# Fitting a minibinder to a putative Se/S carrier domain

A surface that mixes nonpolar side chains with hydroxyl groups, exposed backbone and charges poses a chemical problem: a binder must cover the oily parts while compensating polar groups for the water they lose. The site considered here lies on the putative Se/S carrier protein-like domain-containing protein from Campylobacterota, and the binder is a helical miniprotein of 94 residues.

Target sequence, possibly one domain of the protein: MRGYFLLFTTSSALYAHELLGEIEAYKVSLVPTPREFSSDCGMAVYIEGEEIETAMHCLDEHRIEYEFKSVS

Starting binder: SGFARLDYDLDDPRGVREQLFREMEKEERRFLRELGRVARSPEERERHERFLYEVLDIMTREIPGIESREDAEYAIRFAARNMDDLFRQLDLLR

All structures and binding outcomes here are computed predictions, not measurements. Each trial mutates the running best, which at first is the starting binder.

## Trial 1

Glutamine goes in place of Met24, which has no steady target contact, and valine in place of Ile58, which rests on target Leu30, Pro32 and Met43 from helix 2. Is this variant predicted to be the better binder?

Result: Yes, predicted better, and both mutations carry forward. Val58 keeps Leu30 and Pro32 but leaves Met43, while Gln24 stays off the target. Binder Phe78 gains contact with target Gly42. The smaller valine may let its neighbours settle differently, but neither mutation is tested alone.

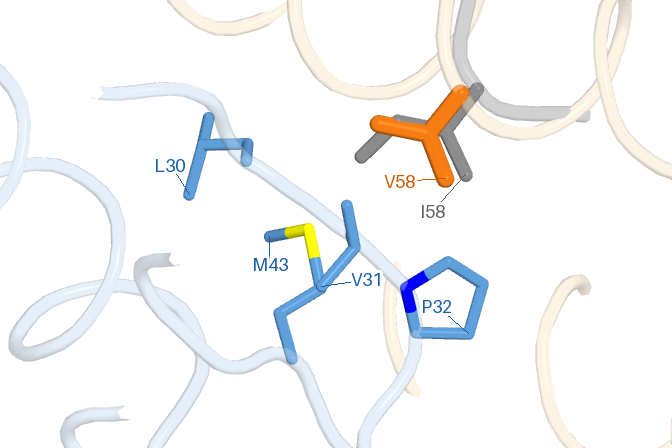
Valine (orange) in place of Ile58 (gray), with target Leu30, Val31, Pro32 and Met43 (blue). These views use one predicted model apiece and draw its polar contacts as dashes; the text goes by what most predictions agree on, which may be fewer bonds.

## Trial 2

Arg81, on binder helix 3, forms a salt bridge with target Asp40, hydrogen-bonds to the backbone of Phe8 and Asp40, and touches Gly42. How should glutamine in place of Arg81 rank against the running best?

Result: Below it in predicted binding. Gln81 only leans on target Cys41. The shorter, neutral side chain probably lacks the reach and charge to hold this loop.

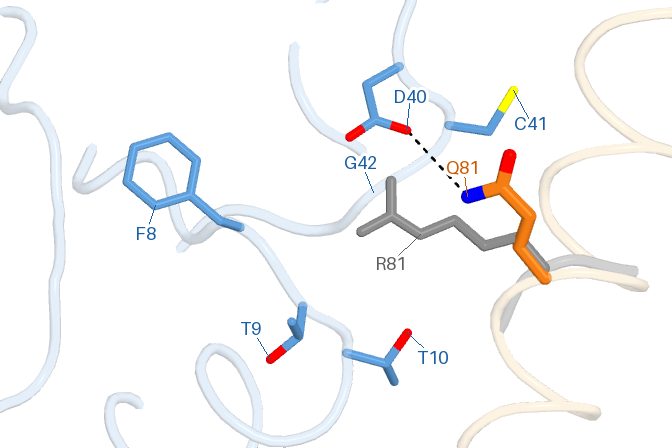
Glutamine in place of Arg81, with target Phe8, Asp40, Cys41 and Gly42.

## Trial 3

Glu54, on binder helix 2, lies against target Leu14 and Leu30. Does isoleucine in place of Glu54 hurt or help binding?

Result: It is predicted to hurt. Ile54 touches the same leucines, but binder Val55 loses Leu14. A branched side chain may disturb the neighbouring fit, even where its nonpolar character looks suitable.

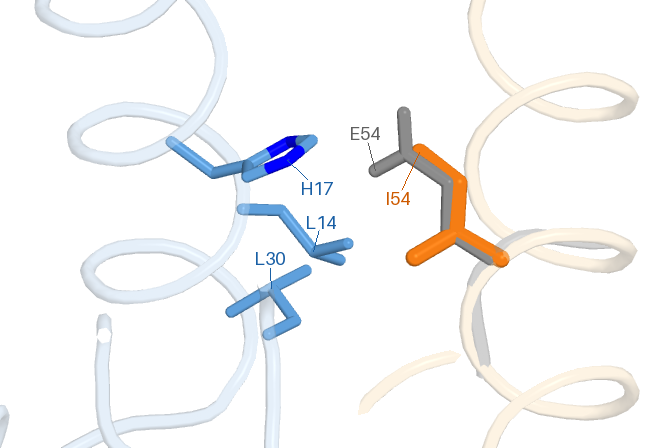
Isoleucine in place of Glu54, with target Leu14, His17 and Leu30.

## Trial 4

On binder helix 2, Phe51 covers target Leu14, and Arg61 hydrogen-bonds to the backbone of target Leu30. Does leucine in place of Phe51, with tryptophan in place of Arg61, weaken binding?

Result: Yes, predicted binding is far weaker. Leu51 still meets Leu14, but Trp61 finds no lasting contact, and binder Gln89 leaves target Ser11. Losing the ring at 51, the backbone bond at 61, or both could be responsible.

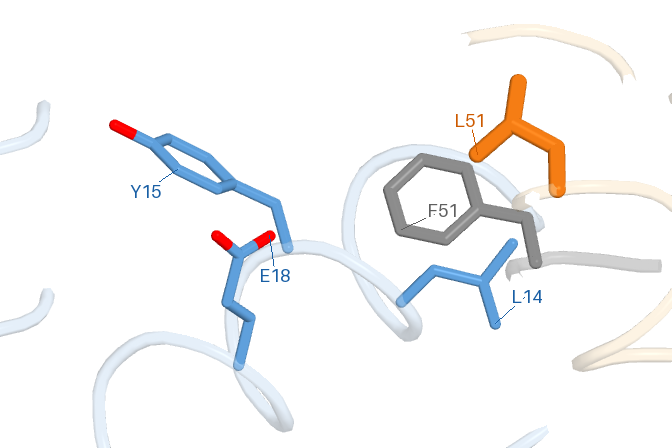
Leucine in place of Phe51, with target Leu14, Tyr15 and Glu18.

## Trial 5

Binder Val58 sits on Leu30 and Pro32 of a target strand. Would glycine in place of Val58 hurt how this binder sticks?

Result: Yes, it is predicted to hurt. Gly58 only grazes Pro32, and binder Val55 and Phe78 lose target Leu14 and Gly42, respectively. Glycine probably leaves a gap over this nonpolar patch and may also loosen the helix.

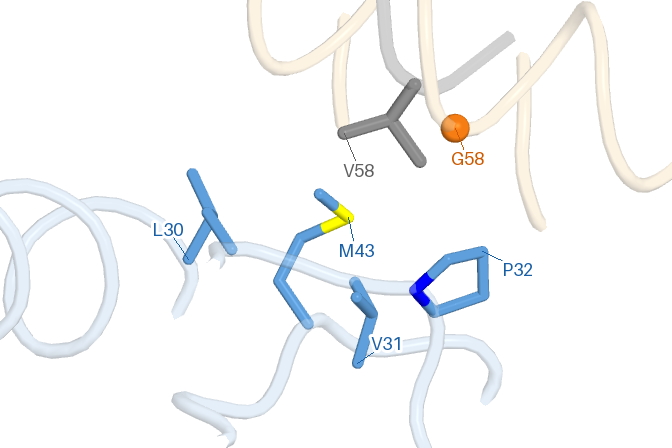
Glycine in place of Val58, with target Leu30, Val31, Pro32 and Met43.

## Trial 6

Arg77, on binder helix 3, rests against target Cys41. Is the variant with lysine in place of Arg77 predicted to be the better binder?

Result: No, predicted comparable, so Arg77 stays. Lys77 keeps the Cys41 contact, and binder Val58 gains target Met43. Either long, positive side chain seems to serve.

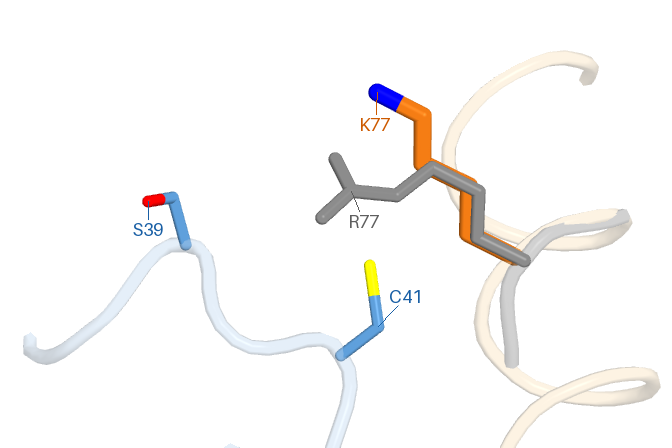
Lysine in place of Arg77, with target Ser39 and Cys41.

## Trial 7

Glu62, on binder helix 2, lies against target Pro32. How should aspartate in place of Glu62 rank against the running best?

Result: Below it in predicted binding. Asp62 scarcely reaches Pro32, and binder Phe78 loses target Gly42. Since the charge is unchanged, the shorter side chain is the likely cause.

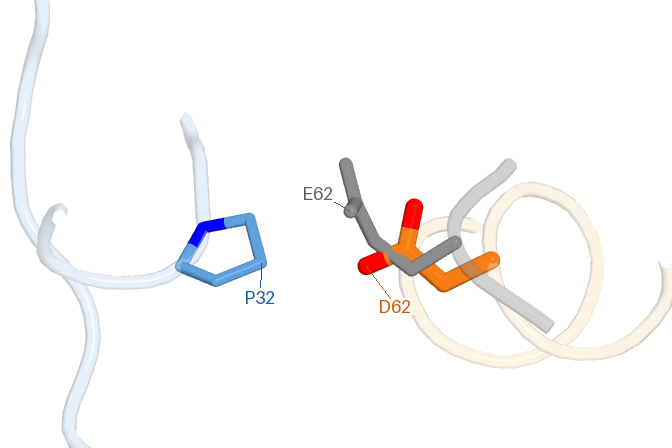
Aspartate in place of Glu62, with target Pro32.

## Trial 8

Binder Phe51 covers target Leu14, while Asn82, on helix 3, hydrogen-bonds to target Thr10 and the Cys41 backbone. Does isoleucine in place of Phe51, with aspartate in place of Asn82, hurt or help binding?

Result: The pair is predicted to hurt. Ile51 keeps Leu14 and Asp82 keeps Thr10, but the Cys41 bond disappears, as does binder Arg50's salt bridge to target Glu18. Aspartate lacks asparagine's hydrogen-bond donor, which may matter, though the lost ring could too.

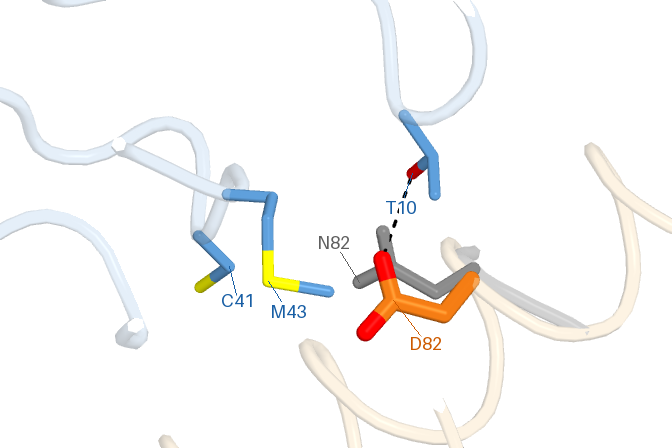
Aspartate in place of Asn82, with target Thr10, Cys41 and Met43.

## Trial 9

Arg47, on binder helix 2, forms a salt bridge with target Glu18, a turn from where Phe51 meets target Leu14. Does phenylalanine in place of Arg47, with valine in place of Phe51, weaken binding?

Result: Yes, in the prediction it does. Phe47 makes no stable contact, and although Val51 touches Leu14, binder Val55 no longer does. The missing charge pair and thinner cover over Leu14 are both plausible causes.

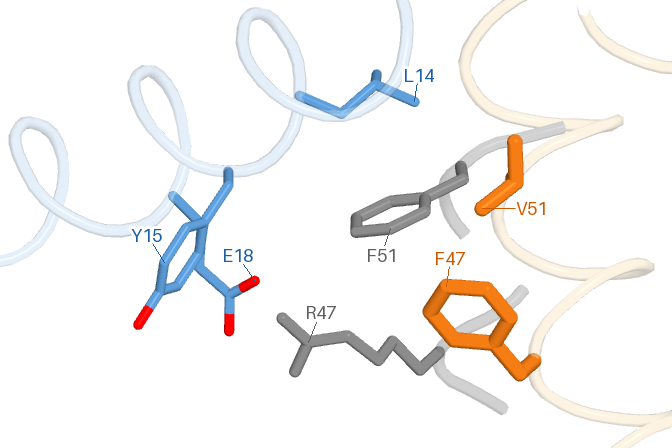
Valine in place of Phe51 and phenylalanine in place of Arg47, with target Leu14, Tyr15 and Glu18.

## Trial 10

Binder Phe51 and Val55 both press on target Leu14. Would arginine in place of Phe51, with lysine in place of Val55, hurt how this binder sticks?

Result: Yes, it is predicted to hurt greatly. The variant cannot be placed reliably on the target, so its contacts are unknown. Burying positive charges against a leucine is probably costly.

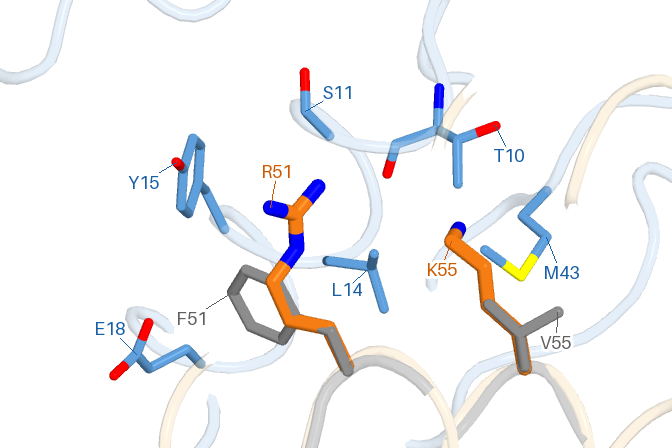
Arginine in place of Phe51 and lysine in place of Val55, overlaid on the earlier pose, with target Leu14, Glu18 and Met43.

## Trial 11

Alanine goes in place of Asp7, in a loop, and glutamate in place of Pro64, in helix 2; neither old residue steadily touches the target. Aspartate goes in place of Phe78, which contacts target Pro32, Cys41, Gly42 and Met43 from helix 3. Is this variant predicted to be the better binder?

Result: Yes, predicted better, and all three mutations carry forward. Asp78 retains only Gly42. Binder Val55 and Val58 gain Met43 and Phe51 gains target Glu18, while binder Tyr74 loses target Thr33 and Cys41, and Glu54 loses target Leu14. These contacts do not readily explain the gain. Removing a proline may steady helix 2, but no mutation can be credited alone.

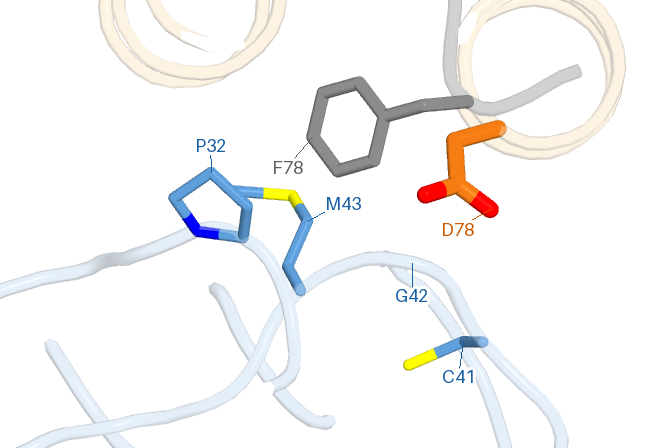
Aspartate in place of Phe78, with target Pro32, Cys41, Gly42 and Met43.

## Trial 12

Glu70, on binder helix 3, just brushes target Arg35. How should histidine in place of Glu70 rank against the running best?

Result: Level with it in predicted binding, so Glu70 stays. His70 makes no lasting contact, suggesting that this edge position contributes little.

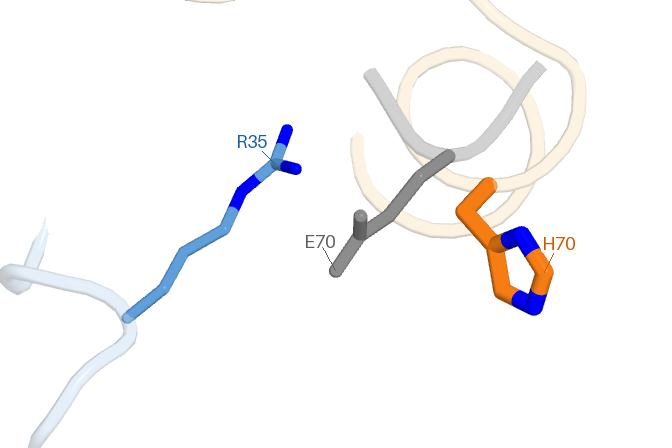
Histidine in place of Glu70, with target Arg35.

## Trial 13

Asp85, on binder helix 3, hydrogen-bonds to the backbone of target Thr10 and Ser11 and to the Ser11 side chain. Does isoleucine in place of Asp85 hurt or help binding?

Result: It is predicted to hurt greatly. The binder adopts a different pose, with Ile85 merely resting on Ser11. A carboxylate suits the exposed backbone NH groups at the start of a target helix, so isoleucine probably removes an anchor.

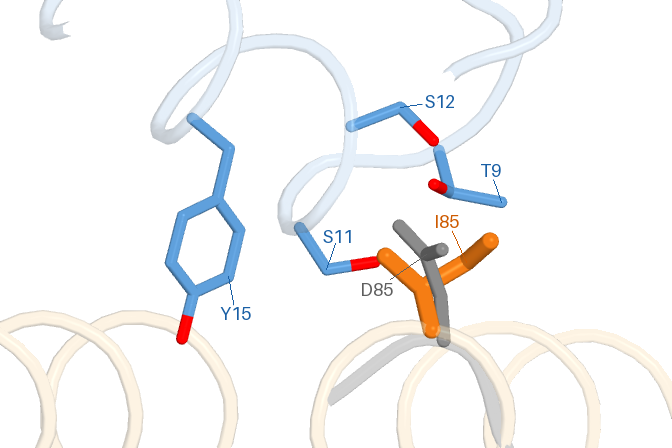
Isoleucine in place of Asp85, with the old binder overlaid on the new pose, near target Thr9, Ser11, Ser12 and Tyr15.

## Trial 14

Binder Arg47 and Arg50 form salt bridges with target Glu18, and Glu54 touches target Leu30. Do glutamate in place of Arg47, valine in place of Arg50 and aspartate in place of Glu54 together weaken binding?

Result: Yes, predicted binding is far weaker, and no dependable bound arrangement emerges. Removing Glu18's positive partners and adding a negative charge nearby may turn attraction into repulsion, although the shortening at 54 could contribute.

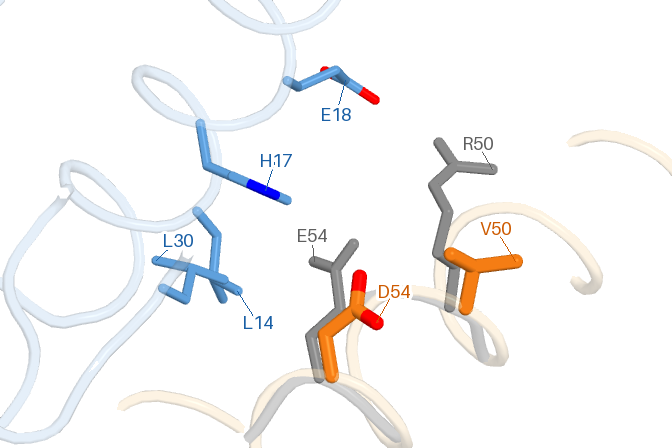
Aspartate in place of Glu54 and valine in place of Arg50, overlaid on the earlier pose, with target Leu14, His17, Glu18 and Leu30.

## Trial 15

Binder Glu54 touches target Leu30, Val58 nestles among target Leu30, Val31, Pro32 and Met43, and Tyr74 lies along target Arg35. Would lysine in place of Glu54, with serine in place of both Val58 and Tyr74, hurt how this binder sticks?

Result: Yes, it is predicted to hurt severely, leaving the binder's placement uncertain. Small, polar serines probably supply too little packing surface, but their effect cannot be separated from the charge reversal.

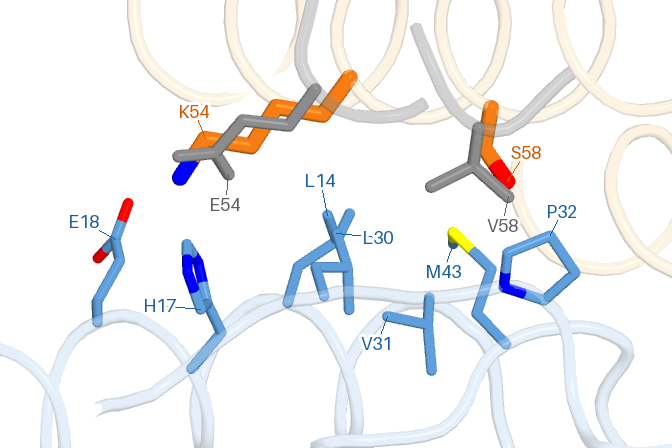
Lysine in place of Glu54 and serine in place of Val58, with target Leu14, Leu30, Pro32 and Met43.

## Trial 16

Binder Phe51 now rests on both Leu14 and Glu18 of the target helix. Is the variant with tyrosine in place of Phe51 predicted to be the better binder?

Result: Yes, predicted better, and it becomes the running best. Tyr51 keeps Leu14 and hydrogen-bonds to Glu18. Binder Glu54 regains Leu14 and Asn82 gains target Gly42, although Arg47 loses its salt bridge and Asp85 its bond to the target's Thr10 backbone. Tyrosine probably suits this boundary by offering a ring to the leucine and a hydroxyl to the carboxylate.

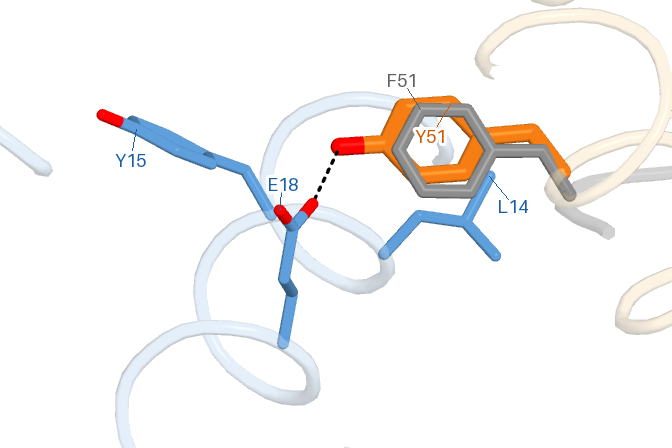
Tyrosine in place of Phe51, with target Leu14, Tyr15 and Glu18.

## Trial 17

On binder helix 3, Asp71 forms a salt bridge with target Arg35, Tyr74 leans on that arginine, and Asp85 touches target Thr10 and hydrogen-bonds to Ser11. How should isoleucine in place of both Asp71 and Asp85, with phenylalanine in place of Tyr74, rank against the running best?

Result: Far below it in predicted binding, with no trustworthy pose. Ile85 alone is very damaging in trial 13 and may be explanation enough, so the cost of the other mutations is unclear.

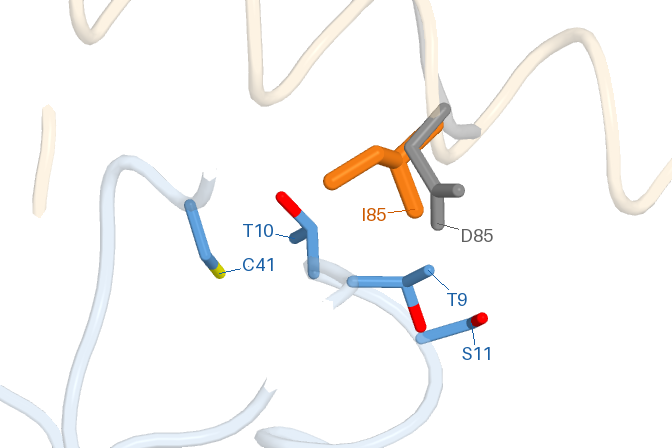
Isoleucine in place of Asp85, overlaid on the earlier pose, with target Thr9, Thr10, Ser11 and Cys41.

## What this target wants from a binder

The overall best is the trial 16 design, predicted to bind far better than the start. It carries Ala7, Gln24, Tyr51, Val58, Glu64 and Asp78.

Final binder: SGFARLAYDLDDPRGVREQLFREQEKEERRFLRELGRVARSPEERERHERYLYEVLDVMTREIEGIESREDAEYAIRDAARNMDDLFRQLDLLR

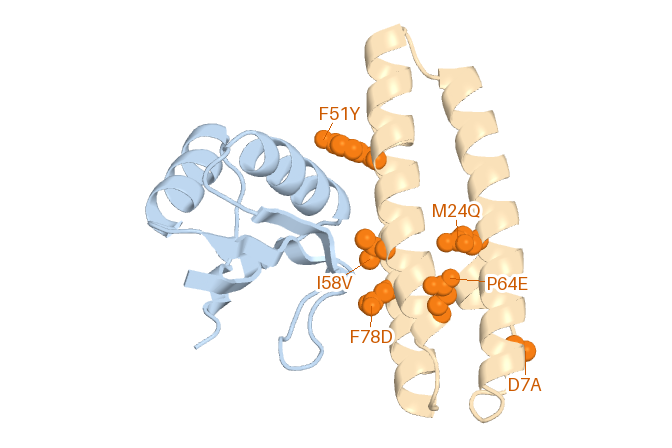
The final complex, with the target pale blue, the binder pale orange and side chains that differ from the start as orange spheres.

On binder helix 2, the predictions favor an aromatic ring at 51, preferably tyrosine, to span target Leu14 and Glu18, with Arg50 supplying a positive partner for Glu18. They favor compact nonpolar side chains at 55 and 58, over target Leu14, Leu30, Pro32 and Met43. Glutamate is preferred to the alternatives tried at 54 and 62, and Arg61 reaches the target's strand backbone.

On helix 3, they favor polar anchors: Asp85 at target Thr10 and Ser11, Arg81 at the target loop around Asp40 and, less certainly, Asn82 at target Thr10. Binder Asp71 and Tyr74 meet target Arg35, though neither is tested alone. Position 78 need not be aromatic, at least alongside its companion mutations, and 70 and 77 tolerate the substitutions tried.

The predictions disfavor crowding target Leu14 with positive charges, stripping Glu18 of its partners, removing the side chain at binder position 58, shortening 62 or 81, and replacing the carboxylate at 85 with a nonpolar group.